# Reshaping a minibinder against a DUF2141 protein

The target is a DUF2141 domain-containing protein from Bacteroidota.

Target sequence: MTSIKTTYNKNSKTLLLSFVILFFSFFSYAQESNTYNVTVTINNVKNSNGVVLLGLHNNTTFMKTKALKNVKSKIEDNKIHITFKDVKPGDYAIMAVHDENENNRMDFDSSGMPKESYGMSNNPMSYGPPQYGDAKFTVTDKDLKLNIRF

Starting binder sequence: QLPSPEEREEIVRWLKEQLKNLDKIDNPELKPQKEEAKRAIKRLLKNPPNISYAQFAGFFAVLLGIYFIRSSADDDDDDDDDDDDDD

All structures and outcomes here are computed rather than measured, so real binding may differ.

## 1. A40G, Y53F and F68W

The first variant swaps the binder's Ala40 in helix 2, and Tyr53 and Phe68 in helix 3. Their contacts are unknown, since the starting design, our first baseline, cannot be placed reliably on the target.

The predicted verdict is an impaired binder, and the swaps are dropped. Placement remains uncertain, so contacts offer no explanation.

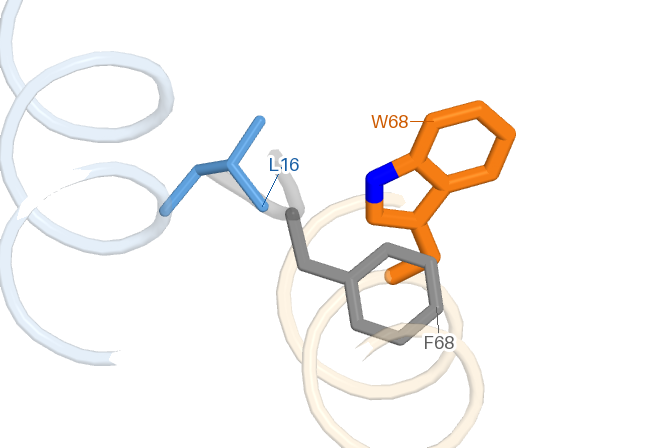
F68W near target Leu16, with the old binder laid onto the new pose; in close-ups the old side chain is gray, the new one orange and target residues blue. Throughout, dashed lines are the polar contacts of just the one model drawn; the text follows the consensus of the predictions, so the two can differ.

## 2. V62E, G65A and I69L

The binder's Val62 and Gly65 lie in helix 3, and Ile69 in the following loop. None has contacts that can be assigned.

After these swaps, predicted affinity is higher, and the variant becomes the baseline. A credible complex appears: Glu62 rests against target Arg105 and Met106 and hydrogen-bonds to the latter's backbone, despite the like charge of target Glu116 nearby. Leu69 meets the hydrophobic target residues Leu53 and Val97. Ala65 has no steady partner but may stiffen the helix. Any of the three could be responsible.

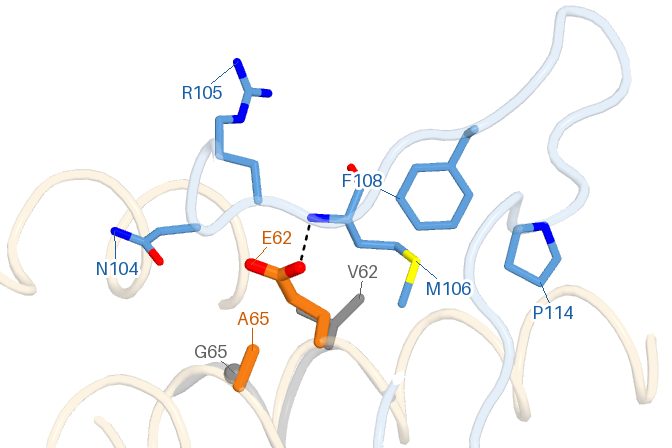
V62E and G65A with target Arg105, Met106 and Phe108.

## 3. Y53P and D75N

The binder's Tyr53 lies against target Tyr127, while Asp75, in its acidic tail, makes no lasting contact.

In summary, the pair is a predicted setback and is discarded. The binder no longer has a dependable position. Proline removes an aromatic ring and a backbone hydrogen-bond donor, making it the likelier cause, though it is not tested alone.

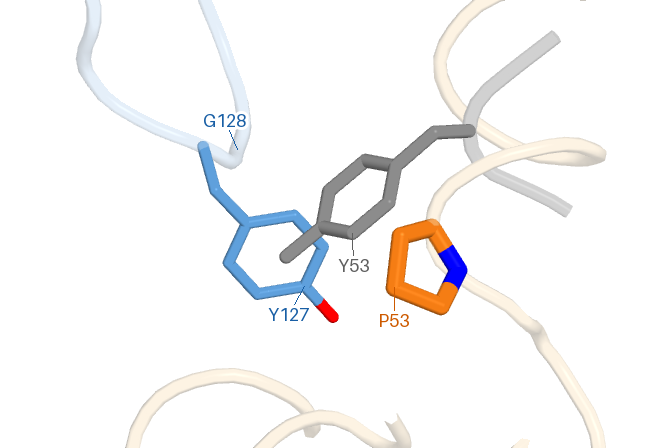
Y53P with target Tyr127 and Gly128.

## 4. F68H, L69R and D82Y

The binder's Phe68 touches target His57, and its Leu69 covers target Leu53 and Val97. Asp82 in the tail has no regular partner.

Predicted affinity is diminished versus the baseline, which stays. The binder shifts: His68 reaches target Leu53, Leu54, Asn70 and the Val71 backbone; Arg69 forms a salt bridge with target Asp99 and a hydrogen bond with Asn104; Tyr82 meets target Lys74. The new polar bonds may not repay the cost of shedding water and giving up leucine's hydrophobic contacts.

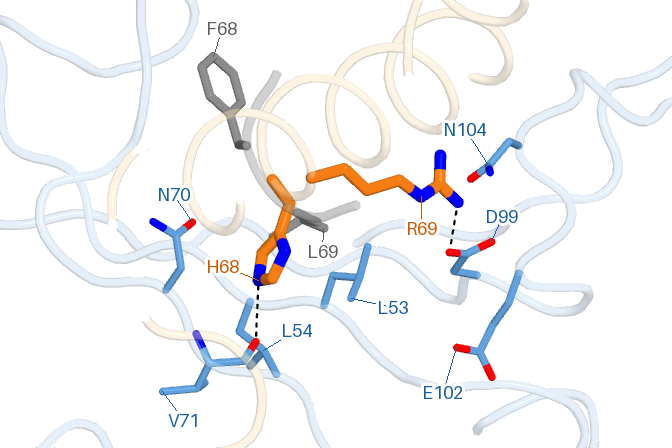
F68H and L69R with target Leu53, Asn70, Asp99 and Asn104, the old binder laid onto the new pose.

## 5. A57Y and L69Y

Tyrosine replaces both the binder's Ala57, which faces target Tyr118 from helix 3, and its Leu69, beside target Leu53 and Val97.

The computed verdict is an impaired binder, so the baseline stands. No trustworthy complex emerges. A large ring may not fit where alanine sits, although either swap could be at fault.

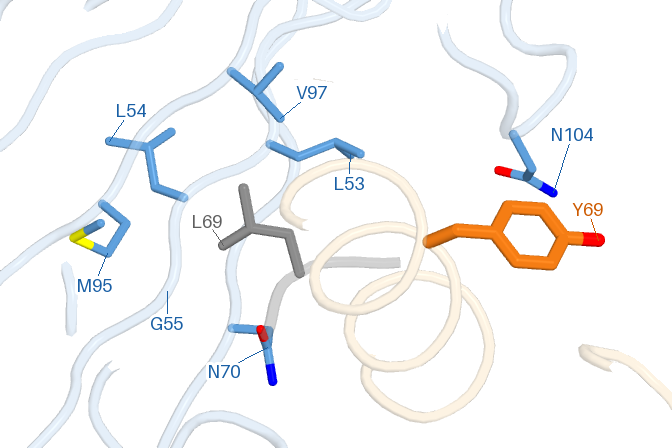
L69Y with target Leu53, Val97 and Asn104, the variant laid onto the earlier design's pose.

## 6. D80Q, D83T and D84H

In the binder's tail, Asp83 grazes target His81, while Asp80 and Asp84 have no consistent contacts.

After these swaps, predicted affinity is about the same, and they are not kept. Gln80 brushes target Lys72 and Ile82, and binder Thr83 bonds to the backbone of target Thr83 and touches target Lys85. His84 stays free, and binder Tyr67 loses target Thr65. Contacts from a probably flexible tail may be worth little.

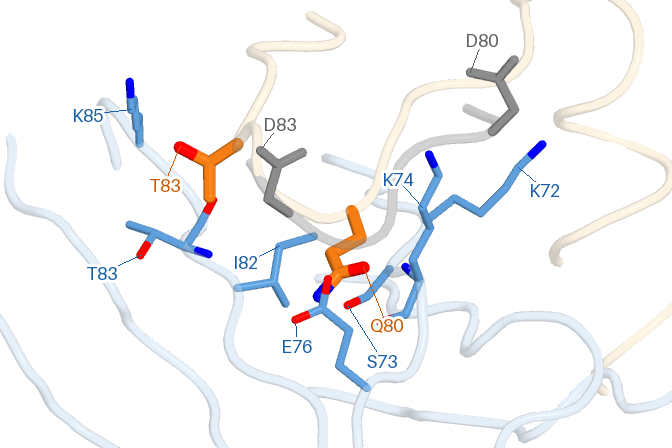
D83T and D80Q with target Lys72, Ile82, Thr83 and Lys85, the old binder laid onto the new pose.

## 7. E36M, A57L and D79E

The binder's Glu36, in helix 2, skims target Arg105. Its Ala57 sits against target Tyr118, and its Asp79 lightly meets target Lys72, Lys74 and Ile82.

The prediction amounts to a setback, leaving the baseline unchanged. As with the earlier enlargement of position 57, the binding arrangement becomes uncertain. This suggests limited room beside target Tyr118, though other swaps are present both times.

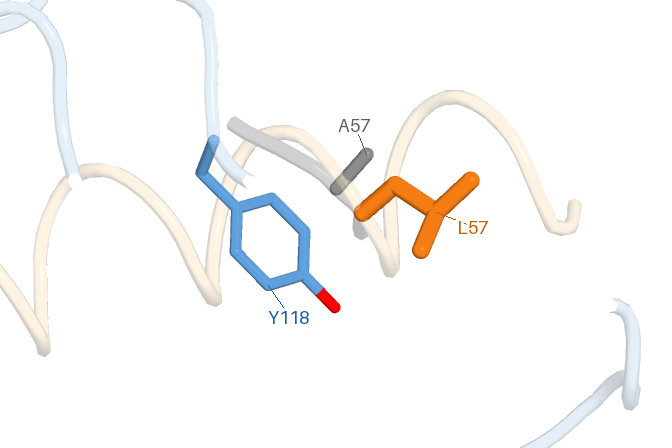
A57L with target Tyr118.

## 8. Q55Y, G58Y and F60L

In binder helix 3, Gln55 has no steady partner, and Gly58 just reaches target Met106, Phe108 and Pro114. Phe60 nestles among target Met63, Met95, Tyr118 and Pro130.

Predicted affinity is greatly diminished versus the baseline, and the variant is dropped. It cannot be positioned with confidence. Tyrosine may crowd the close approach that glycine allows, while leucine may fit the hydrophobic patch poorly.

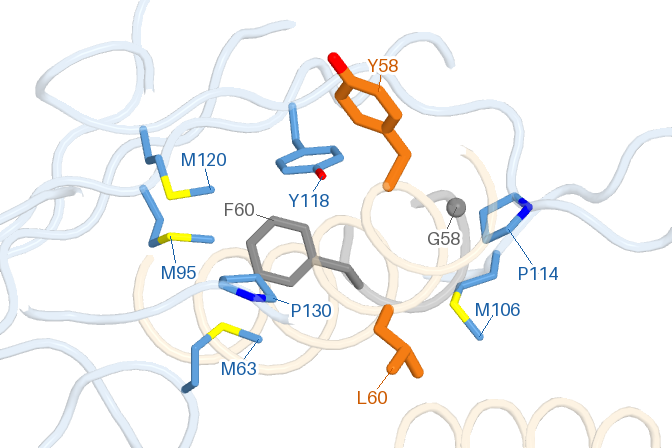
F60L and G58Y with target Met63, Met95, Met106 and Tyr118.

## 9. F60R, E62N and L64H

The binder's Phe60 occupies that same patch, and its Leu64 adjoins target Met95, Val97 and Tyr118. Its Glu62 contacts target Arg105 and Met106.

The predicted verdict is a severely impaired binder, and nothing is carried forward. No reliable pose remains. Burying charged arginine and polar histidine against a largely nonpolar surface is a plausible cause; the share of E62N is unknown.

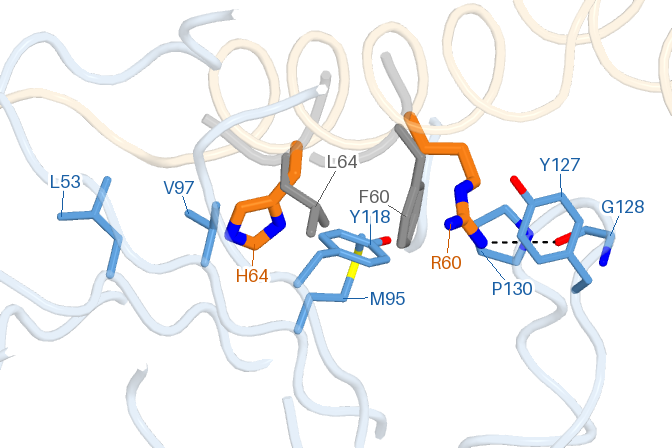
F60R and L64H with target Met95, Val97, Tyr118 and Pro130.

## 10. F59I and F60I

Two neighbors in binder helix 3 become isoleucine. Phe59 makes no persistent target contact, whereas Phe60 touches target Met63, Met95, Tyr118 and Pro130.

After these swaps, predicted affinity is much higher, giving a new baseline. Ile59 still has no partner, and Ile60 keeps only target Tyr118 and Pro130. The binder shifts, however, bringing its Leu64 to target Met63 and its Phe68 to target Asn70 and Val71. Smaller hydrophobic side chains may let the whole helix seat better, though neither swap is isolated.

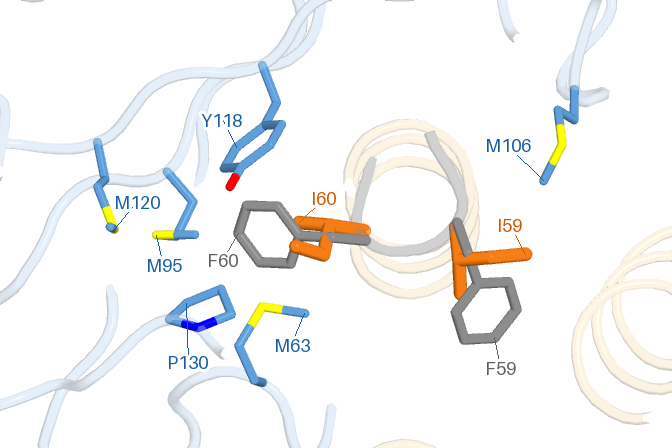
F60I and F59I with target Met63, Met95, Tyr118 and Pro130.

## 11. E62Q and Y67R

The binder's Glu62 now leans on target Met106, and its Tyr67, late in helix 3, lies along target Met63, Lys64 and Thr65.

Overall, this is a neutral change in the prediction, so the baseline holds. Both new residues keep those partners. Arg67 adds hydrogen bonds to the backbone of target Met63 and Lys64, and binder Glu7 gains target Gly128. The added bonds may merely replace bonds to water.

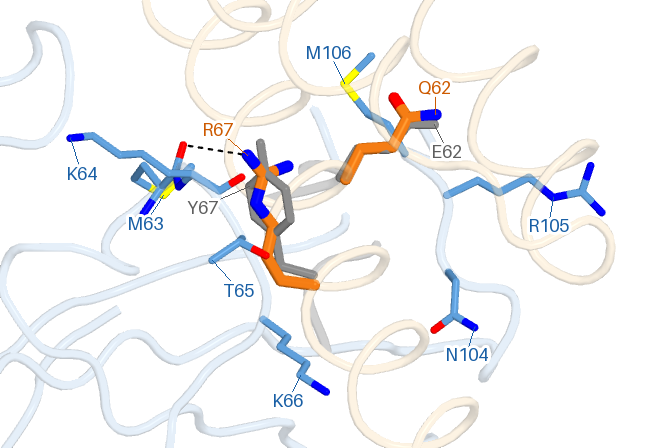
Y67R and E62Q with target Met63, Lys64, Thr65 and Met106.

## 12. Q18W and A57S

Gln18, in binder helix 1, hydrogen-bonds to the backbone of target Met63. The binder's Ala57 rests on target Tyr118.

Modelled affinity falls below the baseline, and the pair is set aside. Trp18 touches target Met63 without the bond, and Ser57 only grazes target Tyr118. As the pose moves, binder Ile11 loses target Pro129, binder Asn21 loses its bond to target Met63, and binder Leu63 also leaves that residue. The bulky tryptophan may be displacing helix 1.

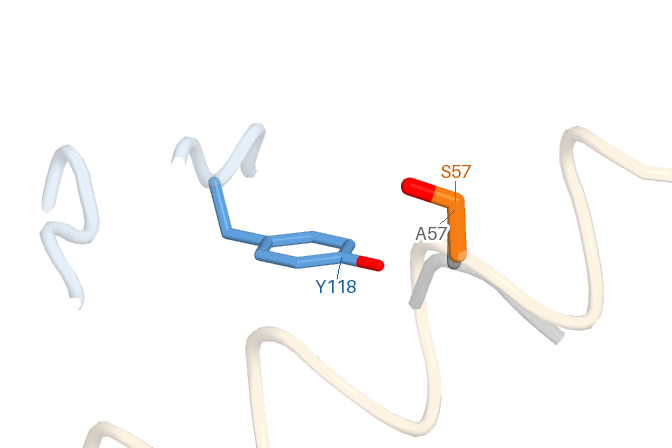
A57S with target Tyr118.

## 13. W14L, N21D and L69S

In binder helix 1, Trp14 spans target Met63, Pro129 and Pro130, while Asn21 bonds to the target's Met63 backbone and touches its Lys64. Binder Leu69 now meets target Asn104.

The computed verdict is a greatly impaired binder, which is discarded. Leu14 retains only target Pro129, Asp21 scarcely reaches target Lys64, and Ser69 hydrogen-bonds to target Asn104. Although binder Phe56 gains target Pro130, the binder's Leu63, Leu64 and Tyr67 all lose target Met63. Uncovering this methionine probably contributes to the decline.

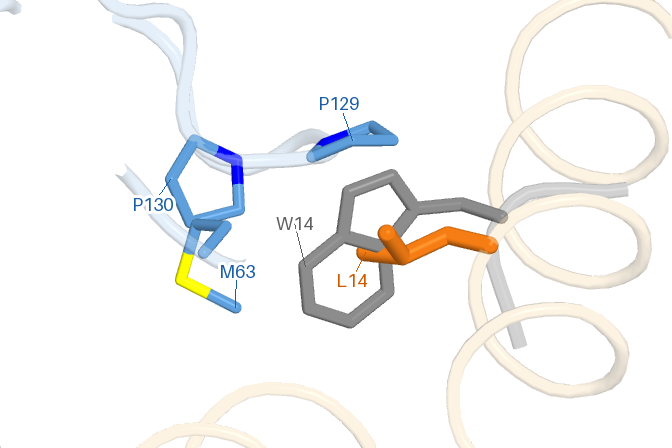
W14L with target Met63, Pro129 and Pro130.

## 14. N21V, F56L and F68E

The binder's Asn21 engages target Met63 and Lys64, and its Phe56, in helix 3, covers target Gly128 and Pro129. Its Phe68 lies across target Leu53, Asn70, Val71 and Lys72.

After these swaps, expected affinity is about the same, and the baseline remains. Val21 keeps target Lys64, and Leu56 keeps both partners. Glu68 hydrogen-bonds to target His57, Asn70 and the Gly55 backbone. The pose shifts, separating binder Glu10 from target Pro129, and binder Tyr67 from target Lys64 and Thr65. Gains and losses may cancel.

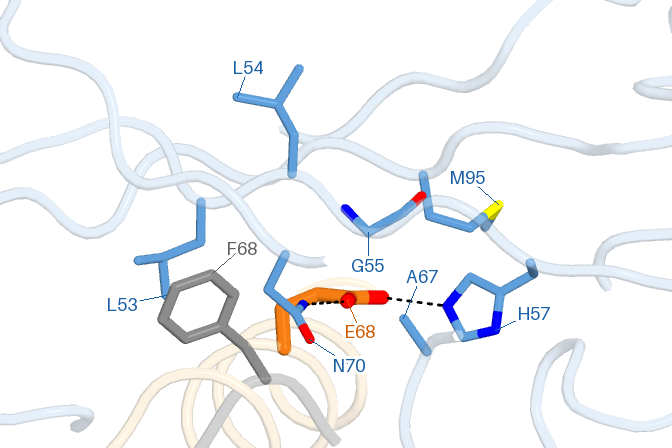
F68E with target Gly55, His57 and Asn70.

## 15. A40L, Q55E and F56W

Of these binder residues, only Phe56 consistently touches the target, at Gly128 and Pro129.

In summary, the variant is a predicted setback and is not kept. Trp56 has the same partners, and Leu40 and Glu55 gain none, so the contacts do not explain the result.

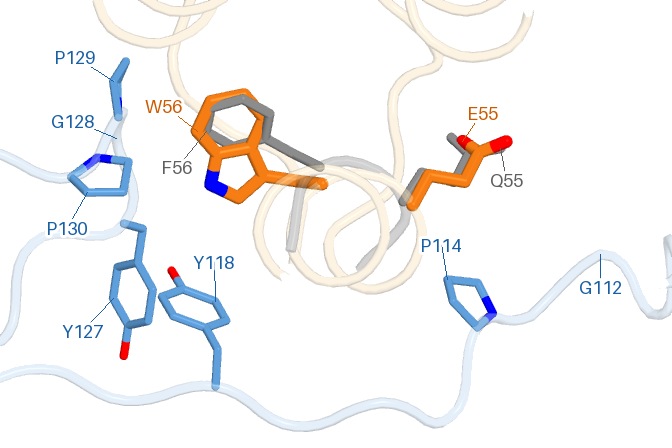
F56W and Q55E with target Tyr127, Gly128 and Pro129.

## 16. Q55D and D74W

The binder's Gln55 has no stable contact, and Asp74 in its tail brushes target Lys66.

Predicted affinity is diminished versus the baseline, so both swaps are dropped. Asp55 remains unengaged, while Trp74 settles on target Leu53 and Asn70. In the shifted pose, binder Ala61 gains target Met106, and binder Phe68 exchanges target Asn70, Val71 and Lys72 for Met95. The tryptophan may compete for a surface the binder already uses.

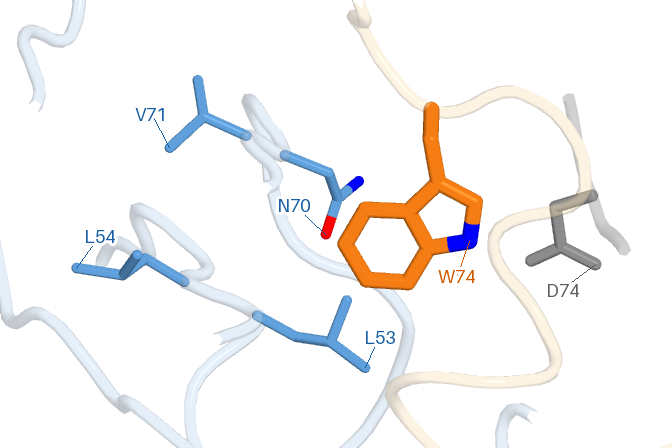
D74W with target Leu53 and Asn70, the old binder laid onto the new pose.

## 17. E10A, Y53P and Y67F

Glu10, in binder helix 1, touches target Pro129. The binder's Tyr53 meets target Tyr127, and its Tyr67 lines target Met63, Lys64 and Thr65.

The predicted verdict is an impaired binder, and the baseline stands. All three replacements keep their partners, leaving no clear explanation in the contacts. Proline at 53 again accompanies a decline, so backbone strain is one possibility.

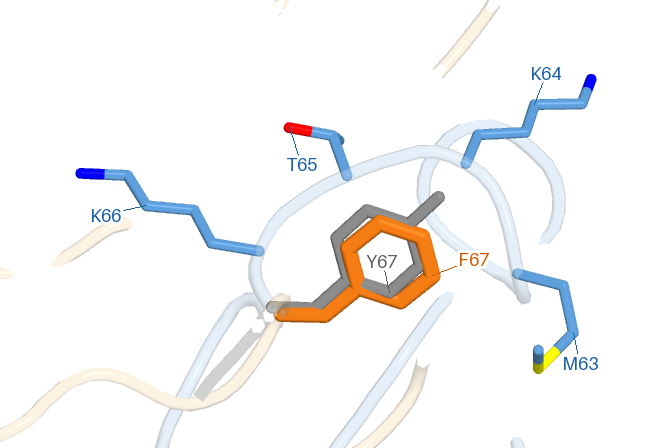
Y67F with target Met63, Lys64 and Thr65.

## 18. A57S, L64I and F68E

The binder's Ala57 faces target Tyr118, and its Leu64 sits among target Met63, Met95, Val97 and Tyr118. Its Phe68 covers target Leu53, Asn70, Val71 and Lys72.

After these swaps, predicted affinity is higher, and all three are kept. Ser57 only skims target Tyr118, which binder Ala61 now contacts, and Ile64 preserves leucine's partners. Glu68 fits against target Leu54, Gly55 and Met95, bonds to the Gly55 backbone, and uses its own backbone to bond with target Asn70. A57S and F68E each appeared earlier without a gain, so the benefit may come from L64I or from the combination.

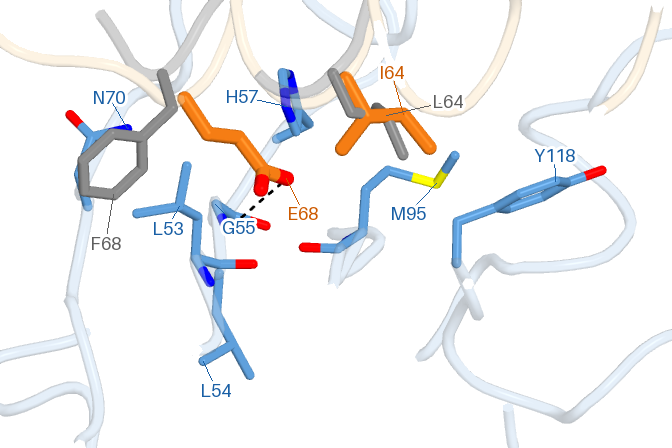
F68E and L64I with target Leu54, Gly55, Asn70, Met95 and Tyr118.

## The resulting design and what the target wants

Variant 18 is the best overall, with predicted binding far better than at the start. It carries A57S, F59I, F60I, V62E, L64I, G65A, F68E and I69L.

Final binder sequence: QLPSPEEREEIVRWLKEQLKNLDKIDNPELKPQKEEAKRAIKRLLKNPPNISYAQFSGIIAELIAIYELRSSADDDDDDDDDDDDDD

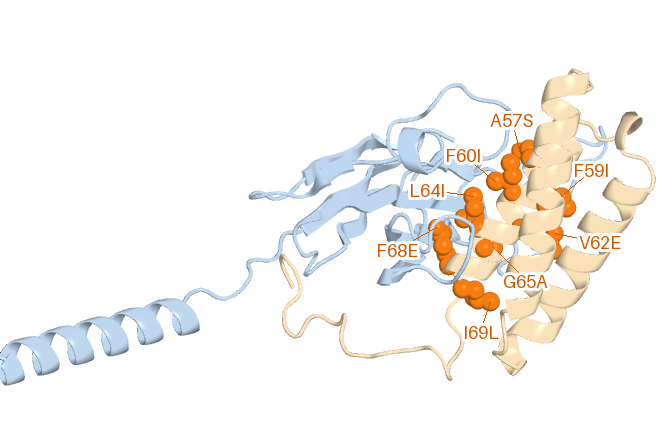
The whole final complex, with the target pale blue, the binder pale orange and side chains that differ from the start as orange spheres.

The predictions favor a binder helix with medium-sized hydrophobic side chains, here Ile60 and Ile64, against target Met63, Met95, Val97, Tyr118 and Pro130. Small residues at binder positions 57 and 61 appear to suit the close approach to target Tyr118. Enclosing target Met63 also seems important: the binder's large Trp14, with Leu63 and Tyr67, surrounds it, while the amides of Gln18 and Asn21 bond to its backbone.

Around this core, binder Glu10, Tyr53 and Phe56 follow the target loop from Tyr127 to Pro129, and binder Glu36 forms a salt bridge with target Arg105. Glutamate at binder position 68 can hydrogen-bond to the target's Gly55 backbone, and leucine is the best-supported choice at 69. Binder positions 21, 56, 62 and 67 tolerate some change in the combinations tried.

The predictions disfavor variants with charged or polar residues at binder positions 60 and 64, bulky ones at 18, 57 or 58, a smaller one at 14, or proline at 53, and extra tail contacts bring no gain. Because every variant combines swaps, these preferences remain inferences about individual positions.